A nanobody against a carrier domain-containing protein from Methanosarcinaceae

The target, a carrier domain-containing protein: MEQVRDNILDYLKENSFMEREAVLGDNDSLTQNGIMDSIGLLELIDYICETYSIEIPEEMLTPENFDSLEGITTLINRLAK

The starting nanobody, numbered sequentially along its chain: QVQLQESGGGLVQAGGSLRLSCAASGSGGISASAGWYRQAPGKQRELLASISFLGRTNYADSVKDRFTISRDNAKNTVYLQINSLKPEDTAVYYCNSLFLDDTFEFESYWGQGTQVTVSS

Folding the sequences together gives this model.
């Protein structure tokens, strides 16, 4: 869980979605904090699928799952088994 | 609302090729992913190929050496090149596309289908 969370946070920082010094809580909204837009979300989904060798079912493509580090981490851990 | 329209189907002799197109119109956001399916009479609809936003593709084993999916995001169009056609490829071919709107909600759309008939 912490490893996945840290990987996603590093992705956001290395791809300029947020500043490297910025602090982001696990449940902070990515969209409301201006970190994520529609194109960014689609790019993140492709990154996740490739990095973890998973496919995300359409019913799991929801704002609740992708609008926070906690949501993204939980989804990846569920699907990567 | 998004409307998908397939085209490019028809009657073709075995060994022939067709290029199927799936054009999206209307307003529903950004095309996230798309796929091609087919359904022959009396059979279940089967996924043939899919393509992601950045162009990652997947193919069913039955078609992976003969079919190629591609997309042109500027035209909101997805293509399926179907080569070396066999009579068993006869089916209605459907496209499906997942769209992401600016409220961050995904919605899936289907076209009405295009008939492909392969004669021996």
């Amino acid at each position: 869980m912490e490893q996945v969370r840290d990987n996603i946070l590093d992705y956001l920082k290395e791809n300029s979605f947020m500043e490297r010094e910025a602090v982001l809580g696990d449940n902070d909204s990515l969209t409301q904090n201006g970190i994520m837009d529609s194109i960014g979300l689609l790019e993140l989904i492709d990154y996740i699928c490739e990095t973890y060798s998973i496919e995300i079912p359409e019913e799991m493509l929801t704002p609740e799952n992708f609008d926070s580090l906690e949501g993204i981490t939980t989804l990846i851990n569920r699907l990567a088994k | 609302q998004v409307q998908l329209q397939e085209s490019g189907g028809g009657l073709v002799q075995a060994g022939g090729s067709l290029r199927l197109s799936c054009a999206a119109s209307g307003s529903g956001g950004i095309s996230a992913s798309a796929g091609w399916y087919r359904q022959a009479p009396g059979k279940q609809r089967e996924l043939l190929a899919s393509i992601s936003f950045l162009g990652r593709t997947n193919y069913a084993d039955s078609v992976k050496d003969r079919f190629t999916i591609s997309r042109d995001n500027a035209k909101n169009t997805v293509y399926l090149q179907i080569n070396s056609l066999k009579p068993e490829d006869t089916a209605v071919y459907y496209c499906n596309s997942l769209f992401l709107d600016d409220t961050f909600e995904f919605e899936s759309y289907w076209g009405q289908g295009t008939q492909v008939t392969v004669s021996s």

Every structure and outcome here comes from computational prediction, with nothing measured.

We begin with L100N and S108A in CDR3, and this design scores far below the starting nanobody, which is our template, or best design so far. The binder's Leu100 rests against target Ser38, Leu41 and Leu42, while its Ser108 only grazes target Glu58. The variant has no reliable pose. A polar asparagine plausibly suits those leucines poorly, though the two replacements cannot be separated.

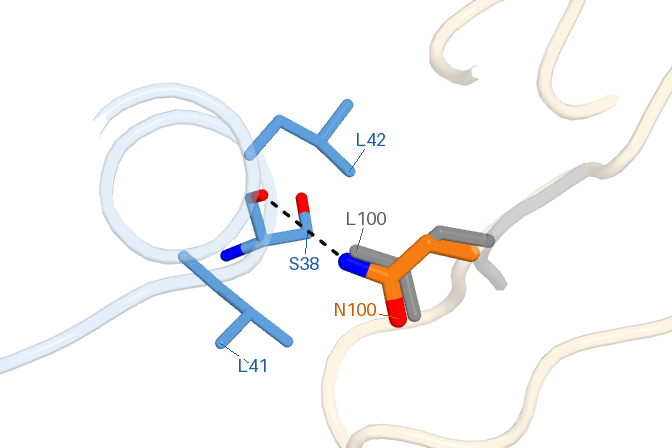
L100N beside target Ser38, Leu41 and Leu42, with the old side chain gray, the new one orange and the target's residues blue. Here and below, any dashes link polar atoms that lie close in one sampled model; only those that persist from model to model count as bonds in the text.

For F104A, F106W and S108G, the predicted effect is strongly negative. In the template, Phe104 covers target Thr31, Met36, Asp37 and Ser38, and Phe106 meets target Leu41, Leu42, Ile45 and Leu61. Removing one ring while enlarging the other may spoil that fit, but no dependable pose emerges to tell us.

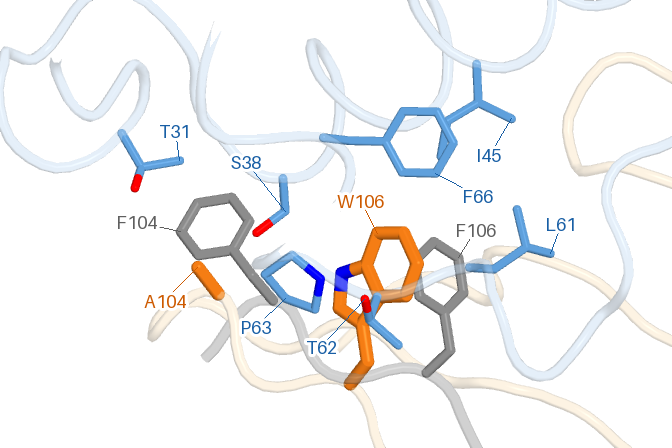
F106W and F104A, with target Thr31, Ser38, Ile45, Leu61 and Phe66.

A design with A32R, F53I and F104I also scores far below the template. The binder's Ala32 in CDR1 and Phe53 in CDR2 both lie against target Leu42. A long, charged side chain there and the loss of two rings could each be costly; the binder can no longer be placed with confidence.

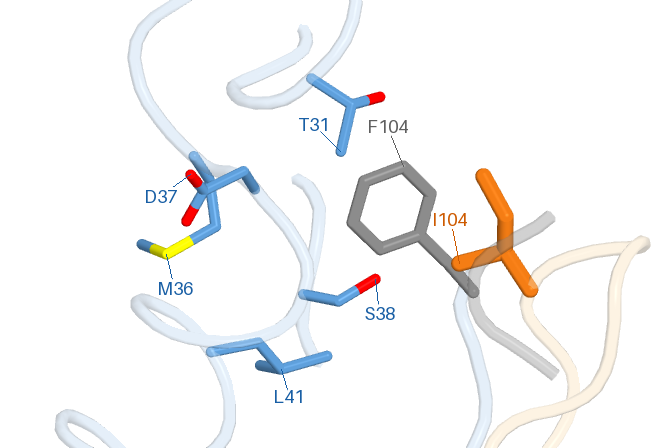
F104I, laid onto the template's pose, near target Thr31, Met36, Asp37 and Ser38.

F53Y with F106I has a large negative predicted effect, again leaving the pose uncertain. The binder's Phe53, which contacts target Ile39, Leu42 and Glu43, acquires a hydroxyl, while its position 106 loses a ring. Even modest changes at these largely nonpolar spots seem poorly tolerated together.

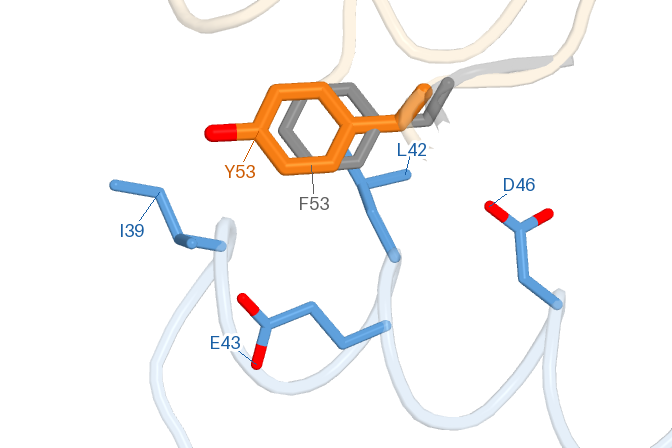
F53Y with target Ile39, Leu42, Glu43 and Asp46.

Next come T57A in CDR2 and T103I in CDR3, which score above the template. Neither threonine holds a steady contact, nor does the new alanine. The binder's Ile103, however, settles against target Met36, Asp37, Ser38 and Leu41. Its backbone hydrogen-bonds to that serine, while binder Asp101 loses such a bond. The binder's Phe104 leaves target Thr31 and reaches Thr62, Pro63 and Phe66. The added nonpolar surface probably helps, although it is not tested alone. Both replacements enter the template.

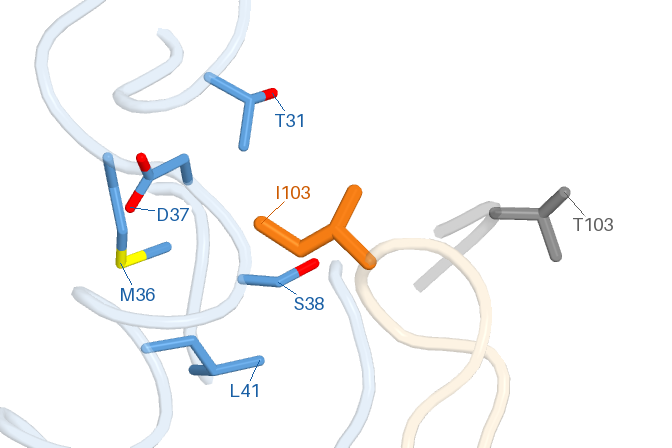
T103I, with the old binder laid onto the new pose, near target Met36, Asp37, Ser38 and Leu41.

The predicted effect of S33R and E107Q is positive. In CDR1, Ser33 has no lasting contact, whereas Arg33 reaches a hydrogen bond with the backbone of target Ile56. In CDR3, Gln107 just brushes target Glu58. Both replacements make the binder's charge more positive, which may suit this acidic target, even as binder Phe53 and Ile103 give up some packing. This design becomes the template.

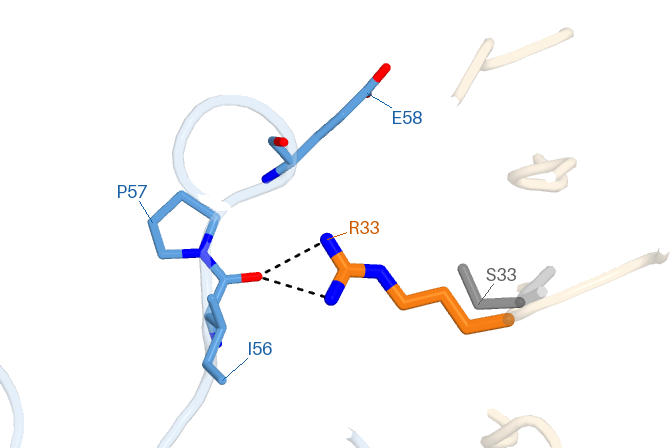
S33R beside target Ile56, Pro57 and Glu58.

With I30L, L54R and D102E, the design scores below the template. In CDR1, Leu30 keeps isoleucine's contacts with target Ile39 and Leu42 and adds Ser38. In CDR2, Arg54 holds target Asp46 much as leucine does. In CDR3, Glu102 loses aspartate's faint touch on target Ser38, and neighboring Ile103 comes away from target Asp37 and Ser38, which may account for the decline.

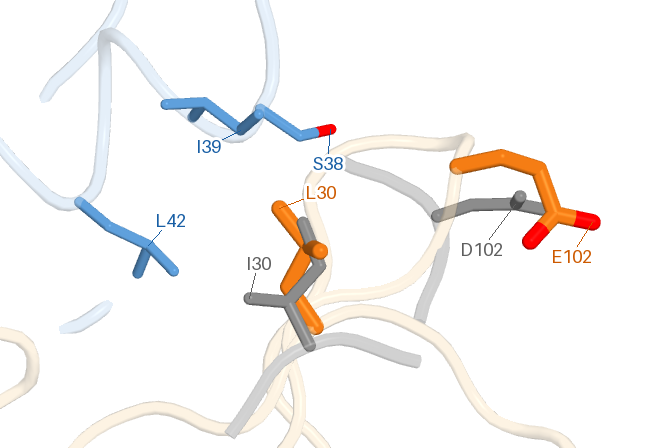
I30L and D102E near target Ser38, Ile39 and Leu42.

Combining I30L and L54R with E105D instead scores about level with the template. The binder's Leu30 again adds target Ser38, and its Arg54 forms a salt bridge with target Glu43. Binder position 105 has no steady contact with either side chain. The extra contacts bring no net predicted gain, so the template stays.

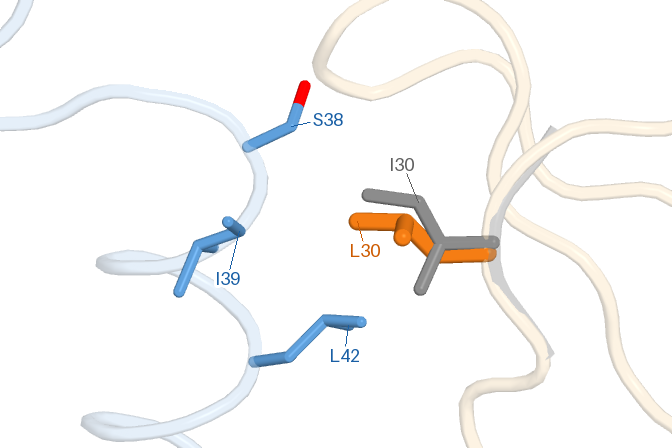
I30L against target Ser38, Ile39 and Leu42.

When N58D accompanies I30L and L54R, the predicted effect is again neutral. Binder position 58 stays out of contact, Leu30 packs as it just did, and Arg54 retains only its backbone bond to target Asp46. The Glu43 salt bridge is evidently not a dependable feature.

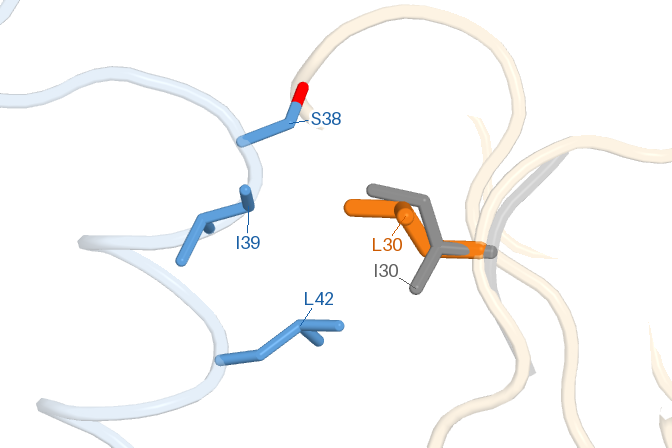
I30L with target Ser38, Ile39 and Leu42.

I30S, G55H and F106W score below the template. The binder's Trp106 adds target Ile45 and a hydrogen bond to the backbone of target Leu61, while its His55, like glycine, merely skims target Asp46. But the small, polar Ser30 hardly reaches target Ile39 and Leu42, and binder Ala32 loses Leu42 too. That lost nonpolar cover may outweigh what the tryptophan adds.

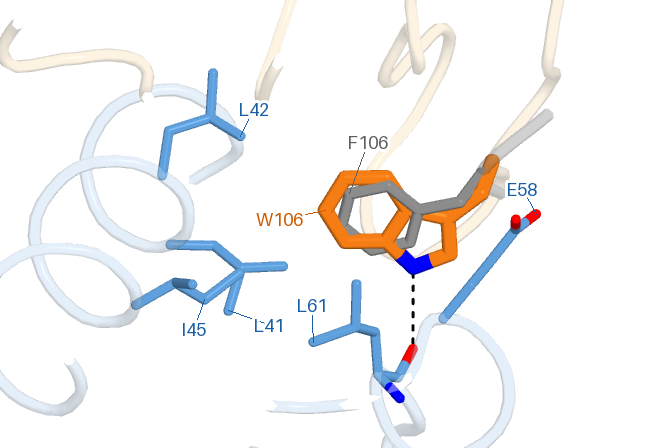
F106W among target Leu41, Leu42, Ile45, Glu58 and Leu61.

For S52G, F53V and L54F, all in CDR2, the predicted effect is strongly negative. Glycine lacks the hydroxyl with which binder Ser52 bonds to target Asp46. The binder's Val53 keeps target Leu42 but loses Glu43, and its Phe54 now touches both. Although binder Arg33 gains a salt bridge to Asp46, Ile30 and Ala32 lose their packing, suggesting that this rearrangement unseats CDR1.

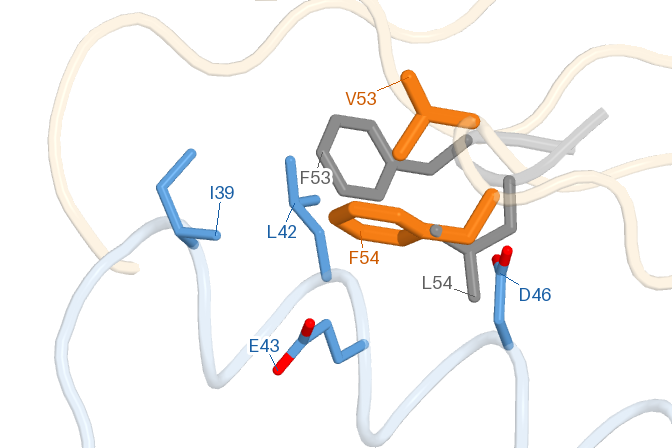
L54F and F53V with target Ile39, Leu42, Glu43 and Asp46.

The design carrying F53Y, D101Y and F106L falls far below the template. The binder's Tyr53 trades target Glu43 for Ile39, and its Tyr101 finds no steady partner. Its Leu106 keeps target Leu61 but loses Leu41 and Leu42. Both designs pairing Tyr53 with an aliphatic residue at 106 fare badly, so either change could be responsible.

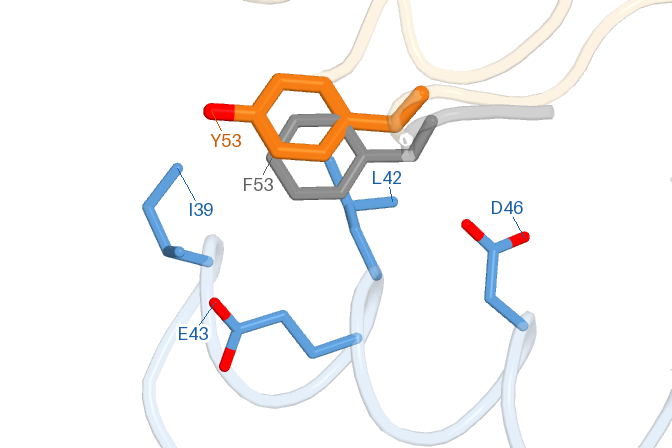
F53Y near target Ile39, Leu42, Glu43 and Asp46.

L54R and D102E on their own have a negative predicted effect. The binder's Arg54 makes the salt bridge to target Glu43, and its Glu102 still grazes target Ser38, yet Ile103 again lets go of target Asp37 and Ser38. Since the Arg54 designs that keep Asp102 hold level, suspicion falls on the longer glutamate, at least in this company.

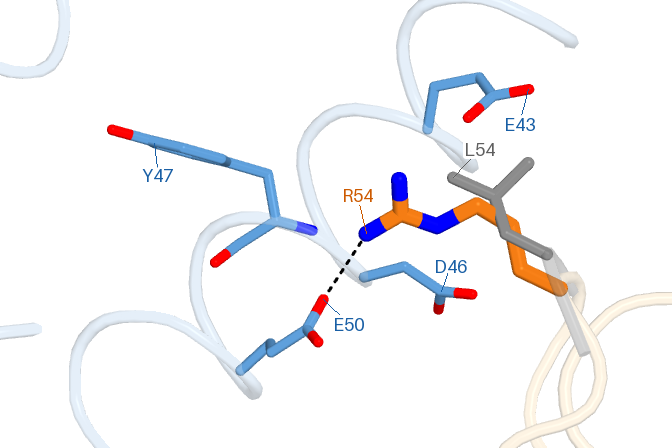
L54R with target Glu43, Asp46, Tyr47 and Glu50.

Now take S52T and F104Y, which score far below the template. The binder's Thr52 preserves the hydrogen bond to target Asp46. Its Phe104 lies against target Leu41, Thr62, Pro63, Phe66 and Asp67, but Tyr104 sits at Thr31, Asp37 and Ser38 instead, and binder Ile103 and Phe106 shed contacts. The displaced ring may be the cost, though threonine's extra methyl could also matter.

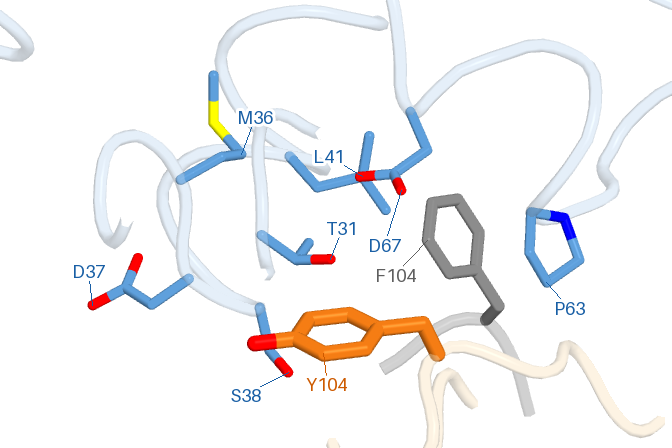
F104Y with target Thr31, Met36, Asp37, Ser38, Leu41, Pro63 and Asp67.

D101Y with D102E leaves the score essentially unchanged. Both binder aspartates only skim target Ser38; Glu102 does likewise, and Tyr101 makes no stable contact. So Glu102 is not always costly, and the contacts do not clearly explain why its partner matters. The template is retained.

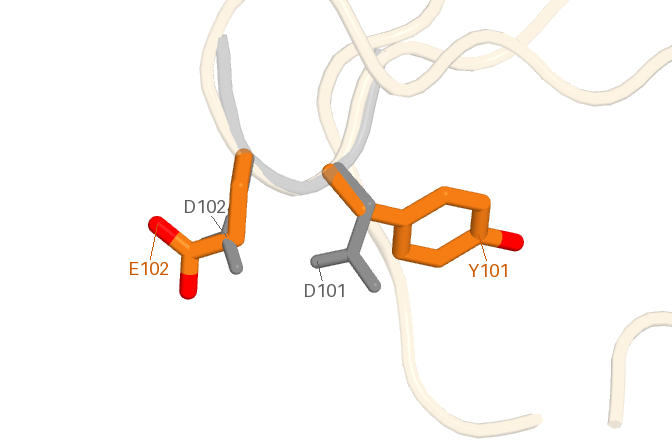
D102E and D101Y, with no target residue close enough to be drawn.

The predicted effect of R56K, F104P and F106Y is heavily negative. In the template, Arg56 of CDR2 leans on target Glu50, and the two CDR3 rings span the surface from target Leu41 to Phe66. Proline removes one ring and constrains the backbone, a plausible cause, but the variant yields no trustworthy pose.

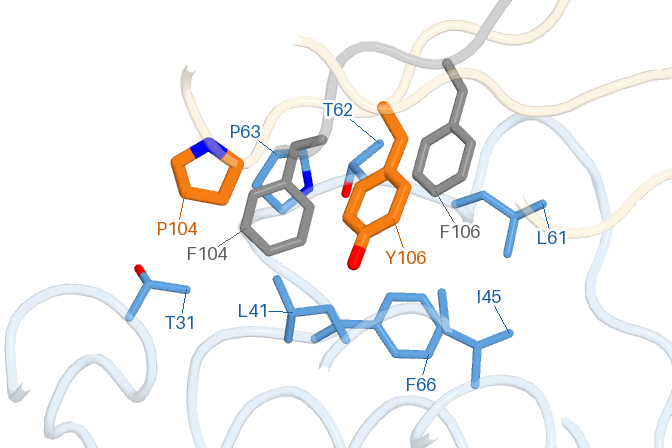
F106Y and F104P near target Leu41, Ile45, Leu61, Pro63 and Phe66.

L100V, I103L and F104Y score above the template. The binder's Val100 keeps target Leu42 while releasing Ser38, and its Leu103 leaves target Asp37 and Ser38 to brush Thr31 and Pro63. This time Tyr104 stays against target Leu41, Pro63, Phe66 and Asp67, adds Leu30 and Thr31, and hydrogen-bonds to the backbone of Met36. Binder Asp102 gains a bond to the backbone of target Ser38. Given the result alongside S52T, tyrosine's value appears to depend on context; perhaps its new neighbors let it settle. All three replacements are kept.

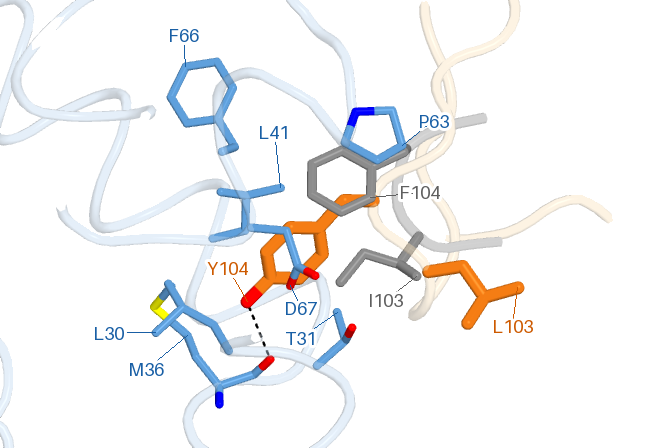
F104Y and I103L with target Leu30, Thr31, Met36, Leu41, Pro63, Phe66 and Asp67.

That design is the overall best, scoring far above the start with a confidently predicted interface. It carries S33R, T57A, L100V, T103L, F104Y and E107Q.

Its sequence is: QVQLQESGGGLVQAGGSLRLSCAASGSGGISARAGWYRQAPGKQRELLASISFLGRANYADSVKDRFTISRDNAKNTVYLQINSLKPEDTAVYYCNSLFVDDLYEFQSYWGQGTQVTVSS

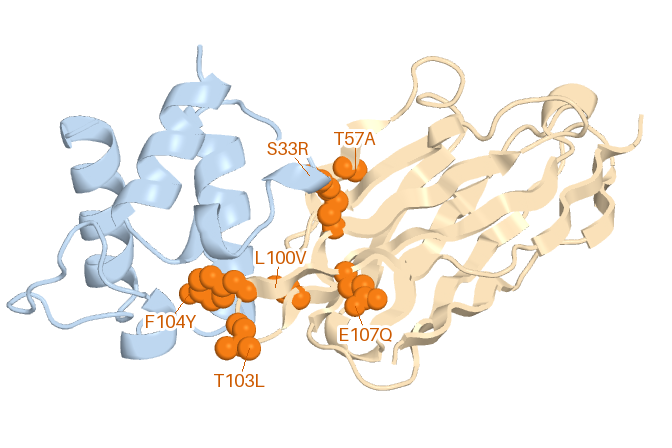
The whole final complex, with the target pale blue, the binder pale orange and side chains that differ from the start as orange spheres.

So what does this target want? The predictions favor nonpolar cover over its Ile39, Leu41, Leu42 and Leu61, supplied by binder Ile30, a small Ala32, Phe53, an aliphatic residue at 100 and Phe106. They favor an aromatic ring at binder position 104 against target Pro63 and Phe66, with tyrosine suitable alongside Val100 and Leu103. Around this core, they favor binder Ser52 and the backbone of position 54 bonding to target Asp46, binder Arg33 reaching the backbone of target Ile56, and binder Asp102 bonding to target Ser38.

They argue against combinations that put polar side chains at binder positions 30 or 100, remove the rings at 53, 104 or 106, or pair Arg54 with Glu102. Because the replacements come in groups, these preferences remain inferences, and an added salt bridge or hydrogen bond does not by itself promise stronger predicted binding.